Editing an antibody against a citrus TF-B3 domain-containing protein

The target, a TF-B3 domain-containing protein from Citrus: MPERFKNKIEEMGGSKVVRVIQKQLFWCDTTNQNNRLSIPFKQIENNFLEPEEKQWVVDREKPMENVKLIEPCLNKVTEVTLKKWKMSSTTLNLITTWHKEVLCNAANQLQIGSTVQLYAFRLAHNNNELCFALVNLDLVN

The starting Fv and first reference, its heavy chain (HC) and light chain (LC) each numbered sequentially: VH: EVQLQQSGPELVKPGASVKISCKASGYSFTNSSIHWVKQSHGKSLEWVGYTDLEDGSTGYNQKFKSKATLTLDNSSRTAYMELRSLTSEDSAVYYCVRMLQEGKIKLTFYWGQGTTLTVSS VL: DIKMTQSPSSMYASLGERVTITCKASQGINNLLSWFQQKPGKSPKTLIYRASYLEDGVPSRFSGSGSGQDYSLTISSLEYEDMGIYYCLQDYGDTLTFGAGTKLELK

Structure prediction before any mutation:
Amino acid sequence: MPERFKNKIEEMGGSKVVRVIQKQLFWCDTTNQNNRLSIPFKQIENNFLEPEEKQWVVDREKPMENVKLIEPCLNKVTEVTLKKWKMSSTTLNLITTWHKEVLCNAANQLQIGSTVQLYAFRLAHNNNELCFALVNLDLVN
Amino acid sequence: EVQLQQSGPELVKPGASVKISCKASGYSFTNSSIHWVKQSHGKSLEWVGYTDLEDGSTGYNQKFKSKATLTLDNSSRTAYMELRSLTSEDSAVYYCVRMLQEGKIKLTFYWGQGTTLTVSS
Amino acid sequence: DIKMTQSPSSMYASLGERVTITCKASQGINNLLSWFQQKPGKSPKTLIYRASYLEDGVPSRFSGSGSGQDYSLTISSLEYEDMGIYYCLQDYGDTLTFGAGTKLELK
């Protein structure tokens, strides 16, 4: 994880940082029609959900709304919705605000082929709130 | 080597429906989608829509949204396009095309052999 | 949708001739453009991806160039096997759009 992201997470009071996934954005991650960043179950590197959260999102297939996400540019924190999709295969997805607030934010420099890392962390002072940070490894300062 | 195998030619009457299949072979479904393309009588290729091979989500060209339904059977790695309320304007060769992104730049298209649809009274 | 204007719609050329086919996008597409060749009765075959990268197994006489809205496919020295229809495709937008095609025939 880049030092700038560690500093931003620390500034927010965040801890227990784990990498959820590293992936390259595909065309389907960039379309307005899908409006989601796909997190395939088989590609998840570390468990990032507490048991109650897993029961809500994975077992009961309910959305977890208003989850903070530090955008690649570091200057914005937006809220995304985490939801399981079960279609022909099973994924976790960042939805609702993904396309408009994250992908289309030009400061993030996200495009097809960008290598991104999604991290999860906790805000202990706020009831161990789940948060994300999205790193664009291809971002040019 | 990596191949898409489409179902055979179809001869159907106006008003009917048809379901065209596209079986994908290969090792990876990540960063991959199946697209459907219509080619009629030497005209430009028209994109119908897509199915994401990872999760089965779909999107459509607005022109075809009332005409086509795209589905995926992930266990058999087979994508389907159903065309409904057929008219002679739907007579065409339909291709499935696998779009595969590897790394930052490499993009590979694998074209099926095409399925000829003839709609005649 | 992003409109792809391909020129010419058809052309005749002699063996050994340099051939150039162009596509203009209705907006910038950041080099997210591919070129295909289709021979009669066959499926399209990729020549070029990402504006300028040669697909494996495609002869080096094929090249792609351009940026922004303006892209070109060039055949440096035309061979008999190059007859067919050529298409561009953009994958930058929410939809995929093709050029109208260029039919390339021997003089």

Every structure and outcome here is a computed prediction, and none comes from an experiment.

Gain, loss or no change from HC Ser32 to Gly, Gly59 to Ser and Lys104 to Arg? Ser32 grazes target Phe26, Gly59 grazes target Gln33, and Lys104 forms a salt bridge with target Asp138.

Prediction: a large loss. The mutant cannot be placed reliably on the target. Arginine keeps the positive charge, but that says little about shape, and any of the three edits could be responsible.

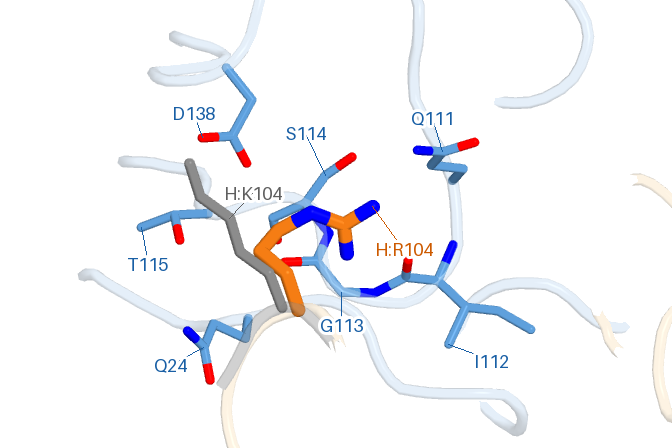
HC Lys104 to Arg, overlaid on the reference pose near target Gln24 and Asp138, with the old side chain gray, the new one orange and target residues blue. These views use one predicted model apiece and draw its polar contacts as dashes; the text goes by what most predictions agree on, which may be fewer bonds.

Are HC Thr30 to Leu, Asp52 to Tyr and Gly103 to Gln together enhancing, neutral or detrimental? Thr30 brushes target Gln43, and the Gly103 backbone hydrogen-bonds to target Gln24. Asp52 rests against target Cys28 and pairs with target Arg36.

Prediction: strongly detrimental, with no dependable pose. Tyrosine is bulky and cannot supply the negative charge that Arg36 pairs with, which may contribute.

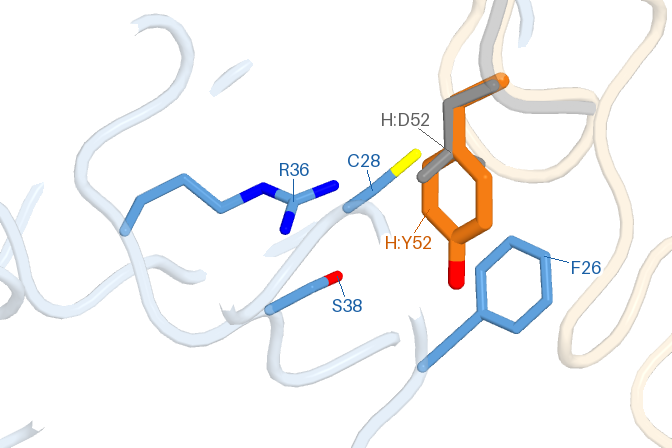
HC Asp52 to Tyr, with target Phe26, Cys28, Arg36 and Ser38.

Would dropping the mutant with HC Asp52 to Met, HC Asp55 to Gly and LC Leu32 to Ile mean missing a better binder? Both aspartates form salt bridges with target Arg36, Asp55 also makes backbone hydrogen bonds with target Ser88, and Leu32 just reaches target Ile112.

Prediction: no, binding declines sharply, and the model settles on no clear complex. Removing both acidic partners of Arg36 is a likely cause.

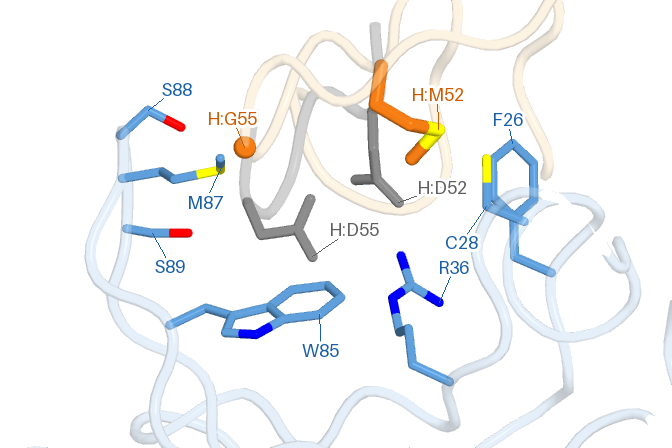
HC Asp55 to Gly and Asp52 to Met, with target Cys28, Arg36 and Ser88.

How is the favourability of binding affected by HC Asn31 to Glu and Glu102 to Met? Asn31 lies against target Phe26, while Glu102 has no lasting contact with the target.

Prediction: it goes far down, and the pose becomes uncertain. The old contacts offer little explanation.

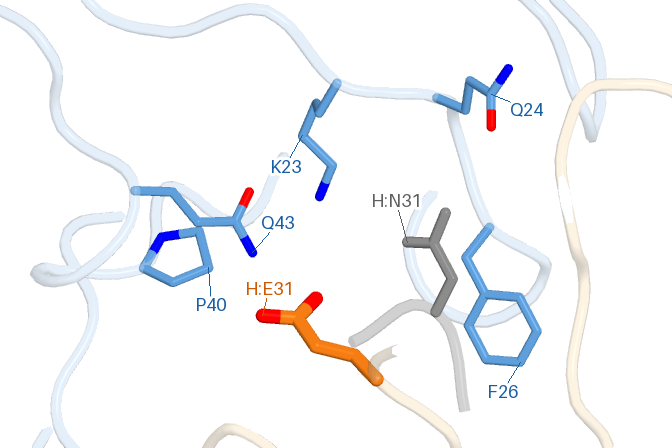
HC Asn31 to Glu, overlaid on the reference pose near target Lys23, Gln24 and Phe26.

Is binding lost with HC Met99 to Val and Gly103 to Tyr? Met99 packs against target Phe26 and Trp27, and Gly103 offers its backbone to target Gln24.

Prediction: yes, it declines steeply, leaving no trustworthy pose. Short, branched valine may not reach both rings as flexible methionine does, and the loop may need glycine's freedom at 103.

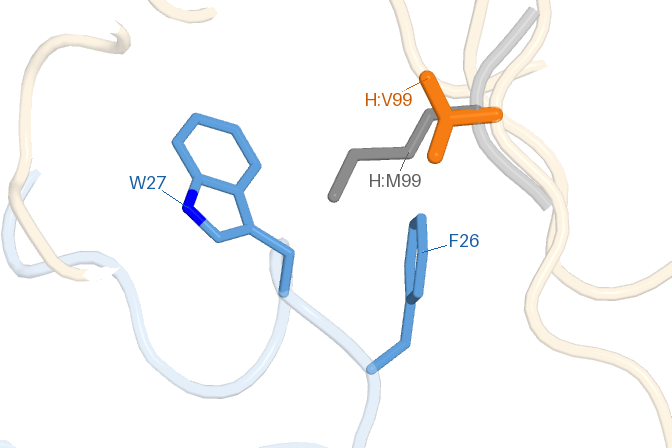
HC Met99 to Val, overlaid on the reference pose beside target Phe26 and Trp27.

Is the mutant with HC Tyr50 to Asn and Asp52 to Glu going to bind worse? Tyr50 packs against target Trp27 and Cys28 and hydrogen-bonds to target Thr31 and Asn34. Asp52 contacts target Cys28 and Arg36.

Prediction: yes, much worse, with no convincing placement. Asparagine lacks the ring and reach that let tyrosine serve four neighbours. Glutamate keeps the charge at 52 but may carry it too far out.

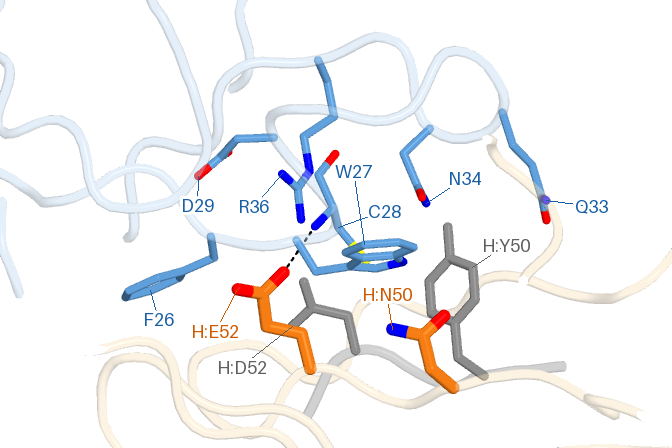
HC Tyr50 to Asn and Asp52 to Glu, with target Trp27, Cys28, Asn34 and Arg36.

Gain, loss or no change from HC Ile105 to Gly and LC Asp91 to Phe? Ile105 makes no regular target contact, and Asp91 hydrogen-bonds through its backbone to target Trp27.

Prediction: a large gain, and this mutant becomes the reference. Phe91 keeps the backbone bond, and Gly105 also stays off the target. HC Gln101 gains a hydrogen bond to the backbone of target Leu25, while HC Trp47 loses its packing against target Trp27. An uncharged ring may suit the surroundings of Trp27 better than a carboxylate, or glycine may let the HC CDR3 loop settle differently. The two effects cannot be separated.

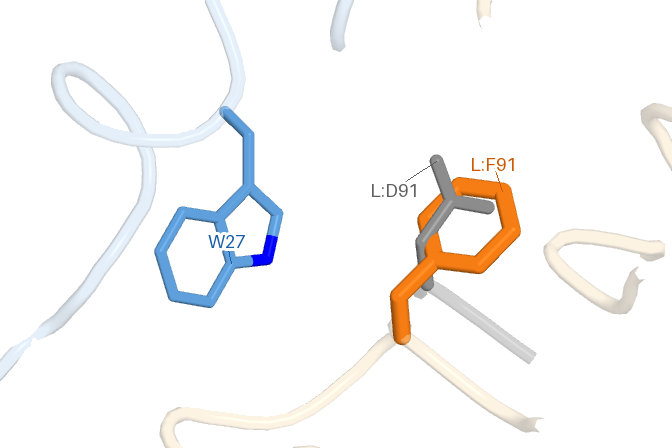
LC Asp91 to Phe, beside target Trp27.

Are HC Ser33 to Arg, Tyr50 to His and Gly103 to Ala enhancing, neutral or detrimental? Ser33 sits against target Phe26, Tyr50 contacts target Trp27, Cys28 and Asn34, and Gly103 now only skims target Gln24.

Prediction: highly detrimental, and no reliable complex emerges. Arginine may overfill the space beside Phe26, and histidine, though aromatic, lacks tyrosine's reach.

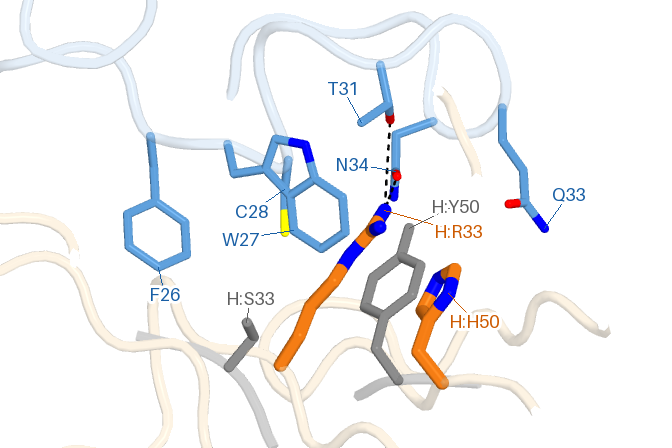
HC Ser33 to Arg and Tyr50 to His, with target Phe26, Trp27, Cys28 and Asn34.

Would leaving out HC Gly59 to Asn with LC Leu32 to Ile mean missing a better binder? Gly59 lightly touches target Gln33, and in this reference Leu32 packs against target Ile112.

Prediction: no, binding falls heavily and the pose is unresolved. A side chain at 59 may crowd the target, or isoleucine's branch near the backbone may spoil the fit at 32.

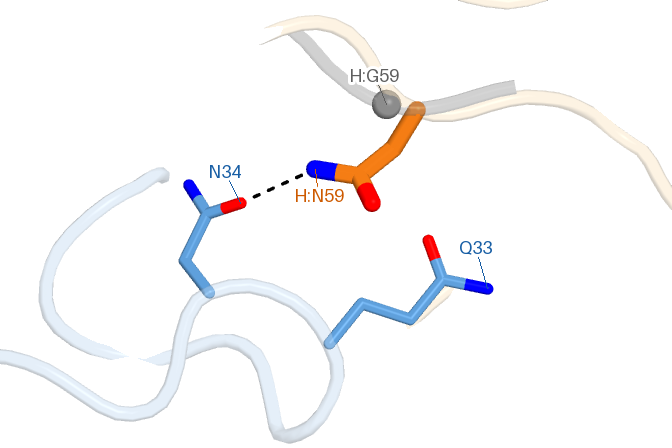
HC Gly59 to Asn, with target Gln33 and Asn34.

How does the favourability of binding respond to HC Gly59 to Tyr, LC Phe91 to Ser and LC Asp94 to His? Gly59 grazes target Gln33, and the Phe91 backbone bonds to target Trp27. Asp94 packs against target Thr31 and Asn32 and hydrogen-bonds to the backbone of target Asn32 and Gln33.

Prediction: it drops a long way, with no credible pose. A small carboxylate is well suited to accepting bonds from backbone amides, and histidine probably substitutes poorly, though the other edits may matter as much.

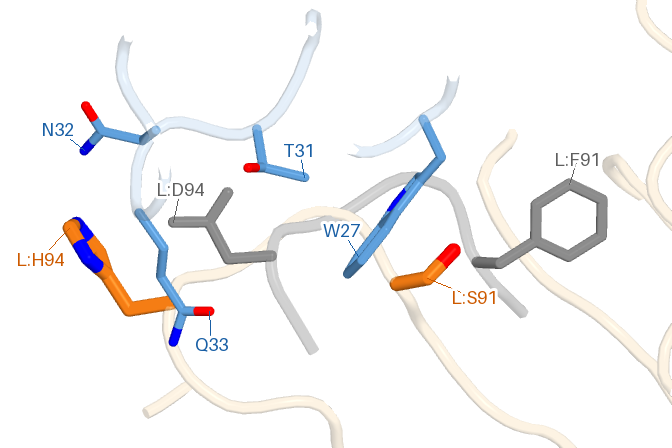
LC Asp94 to His and Phe91 to Ser, with target Trp27, Thr31, Asn32 and Gln33.

Is binding lost with HC Ser32 to Arg, HC Glu54 to Asp and LC Phe91 to Gly? Ser32 brushes target Phe26 and Glu54 packs against target Pro40. The backbones of Glu54 and Phe91 bond to target Ser89 and Trp27 respectively.

Prediction: yes, it declines greatly. Arg32 still only brushes Phe26, and Gly91 keeps the backbone bond. Asp54 leaves Pro40 but adds hydrogen bonds to target Ser38 and Ser88, and the HC Leu53 backbone also bonds to Ser88. Perhaps these do not repay the loss of the ring at 91 or the packing at 54.

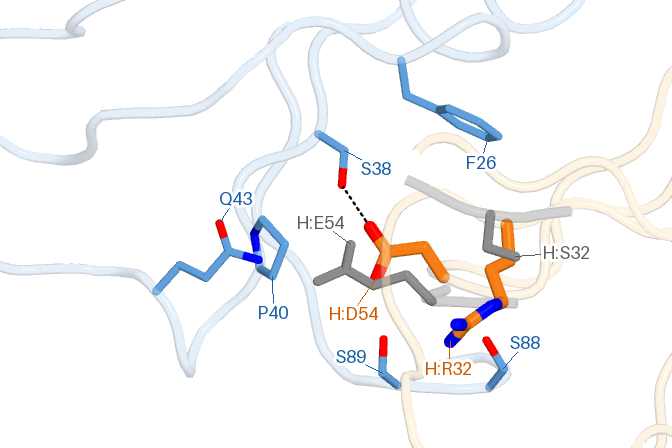
HC Glu54 to Asp and Ser32 to Arg, with target Phe26, Ser38, Pro40, Ser88 and Ser89.

Will HC Ser33 to Arg with LC Gly93 to Pro bind worse? Ser33 packs against target Phe26, and Gly93 sits at the fringe of target Trp27.

Prediction: yes, far worse, without a well-defined pose. Arginine at 33 again accompanies a loss, which suggests limited room, but proline could also distort the LC CDR3 loop.

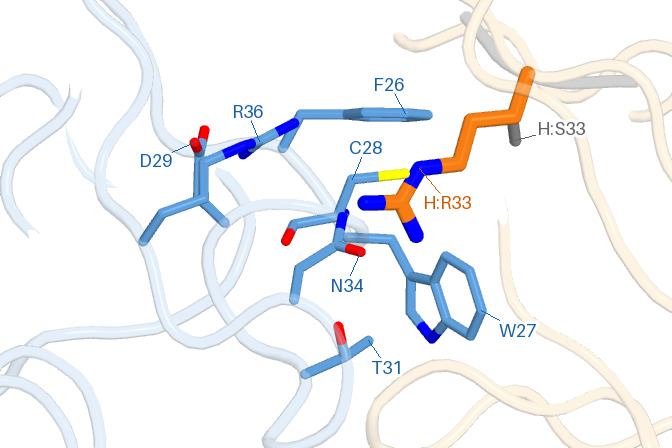
HC Ser33 to Arg, overlaid on the reference pose near target Phe26, Cys28 and Arg36.

Gain, loss or no change from HC Glu54 to Ser, Ser57 to Asp and Gly59 to Met? Glu54 contacts target Pro40 and Ser89, Ser57 rests on target Met87, and Gly59 skims target Gln33.

Prediction: a large loss. Ser54 keeps only the backbone bond to Ser89, Asp57 merely grazes target Asn34, Trp85 and Met87, and Met59 packs against target Gln33 and Asn34. HC Asn31 gains a bond to the target Gln24 backbone, and HC Leu107 meets target Phe26 and Ile112. However, HC Tyr60 loses its backbone bond to Gln33, and LC Asp94 comes off target Thr31. A side chain at 59 may be nudging this target loop away from its partners.

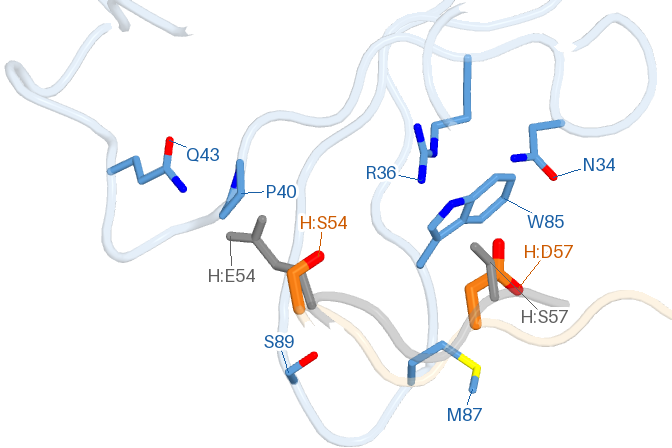
HC Ser57 to Asp and Glu54 to Ser, with target Asn34, Pro40, Trp85, Met87 and Ser89.

Are HC Ser32 to Tyr and LC Leu32 to Tyr enhancing, neutral or detrimental? The serine just reaches target Phe26, and the leucine packs against target Ile112.

Prediction: strongly detrimental. HC Tyr32 remains marginal to Phe26, while LC Tyr32 keeps the packing and adds hydrogen bonds to target Gln111 and the Ile112 backbone. HC Glu54 gains a bond to target Ser38, and HC Leu107 meets Phe26. The contacts do not explain the decline.

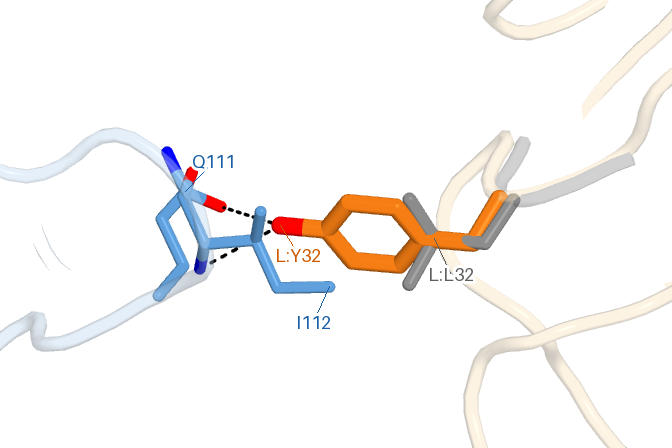
LC Leu32 to Tyr, with target Gln111 and Ile112.

Would dropping the mutant with HC Asn31 to Glu, Ser33 to Ala and Glu102 to Met mean missing a better binder? Asn31 and Ser33 both pack against target Phe26, and Glu102 has no stable contact.

Prediction: yes, it binds better and becomes the reference. Glu31 and Ala33 both stay on Phe26, and Met102 makes no lasting contact. Alanine is small and nonpolar, which plausibly suits the ring. The edits at 31 and 102 fared badly on the starting design, so context matters, but the difference could come from Ala33, from HC Gly105 and LC Phe91, or from their combination.

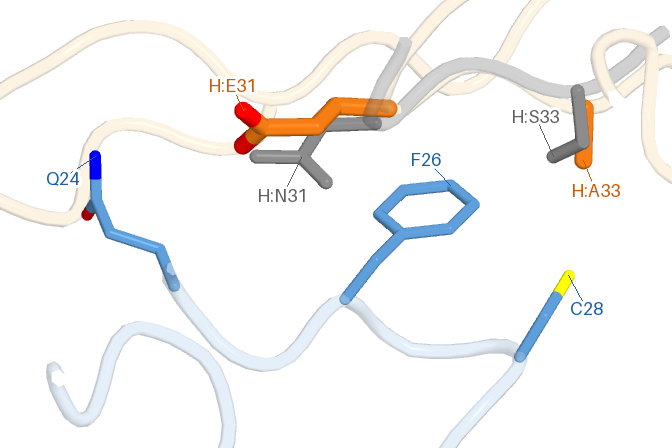
HC Ser33 to Ala and Asn31 to Glu, with target Gln24, Phe26 and Cys28.

How is the favourability of binding affected by HC Ser57 to Gly, LC Leu32 to Met and LC Asp94 to Lys? Ser57 now hydrogen-bonds to target Asn34, Leu32 rests on target Ile112, and Asp94 holds the target's Thr31 to Gln33 stretch.

Prediction: it goes sharply down. Gly57 loses the Asn34 bond and only brushes target Met87, while Met32 stays on Ile112. Lys94 packs against target Asn32 and Gln33 and bonds to Gln33 through its own backbone, but loses Thr31 and the bond to Asn32. The missing hydrogen bonds at 57 and 94 are a likely cost.

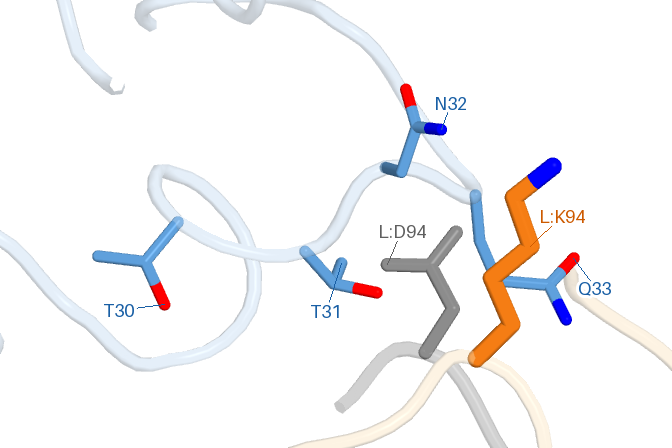
LC Asp94 to Lys, with target Thr30, Thr31, Asn32 and Gln33.

Is binding lost with HC Ser32 to Tyr, HC Ala33 to Tyr and LC Phe91 to Trp? Ser32 grazes target Phe26, Ala33 packs against it, and the Phe91 backbone bonds to target Trp27.

Prediction: yes, it declines severely, and no secure pose is found. Three enlarged side chains probably crowd the two target rings.

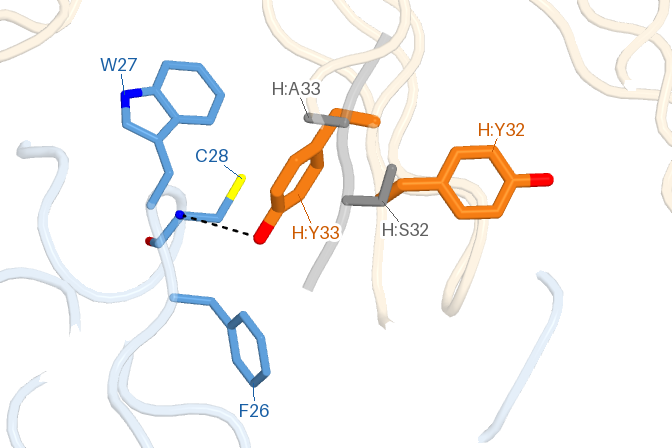
HC Ala33 to Tyr and Ser32 to Tyr, with target Phe26, Trp27 and Cys28.

The best design overall carries HC Asn31 to Glu, Ser33 to Ala, Glu102 to Met and Ile105 to Gly, plus LC Asp91 to Phe. It is predicted to bind far better than the start, with a confidently modelled interface.

Its sequence: VH: EVQLQQSGPELVKPGASVKISCKASGYSFTESAIHWVKQSHGKSLEWVGYTDLEDGSTGYNQKFKSKATLTLDNSSRTAYMELRSLTSEDSAVYYCVRMLQMGKGKLTFYWGQGTTLTVSS VL: DIKMTQSPSSMYASLGERVTITCKASQGINNLLSWFQQKPGKSPKTLIYRASYLEDGVPSRFSGSGSGQDYSLTISSLEYEDMGIYYCLQFYGDTLTFGAGTKLELK

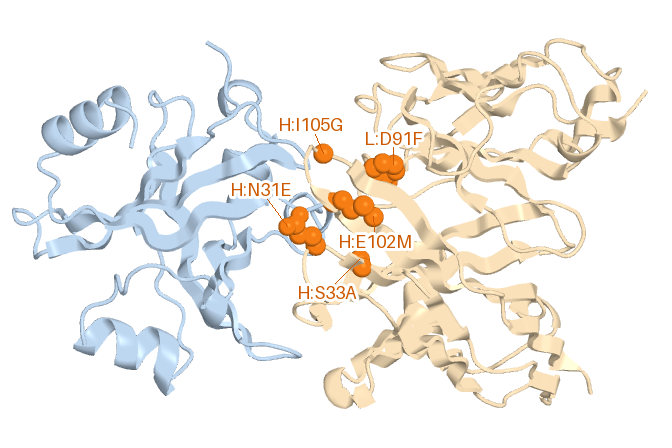
The final complex, target pale blue and binder pale orange, with side chains that differ from the start as orange spheres.

What, then, does this target want? Since no edit was tried alone, the predictions favor combinations more firmly than single residues. They favor a close fit around target Phe26 and Trp27: small alanine at HC 33, flexible methionine at HC 99 and tyrosine at HC 50, supported by HC Glu31, His35 and Gln101 and LC Leu96. They also favor phenylalanine at LC 91 together with glycine at HC 105.

Around that core, the predictions favor aspartates at HC 52 and 55 for target Arg36, serine at HC 57 for target Asn34, aspartate at LC 94 for the backbone of target Asn32 and Gln33, and leucine at LC 32 for target Ile112. They argue against bulk at HC 32 and 33, replacing HC Glu54 or the glycines at HC 59 and 103, and assuming that extra contacts mean tighter predicted binding.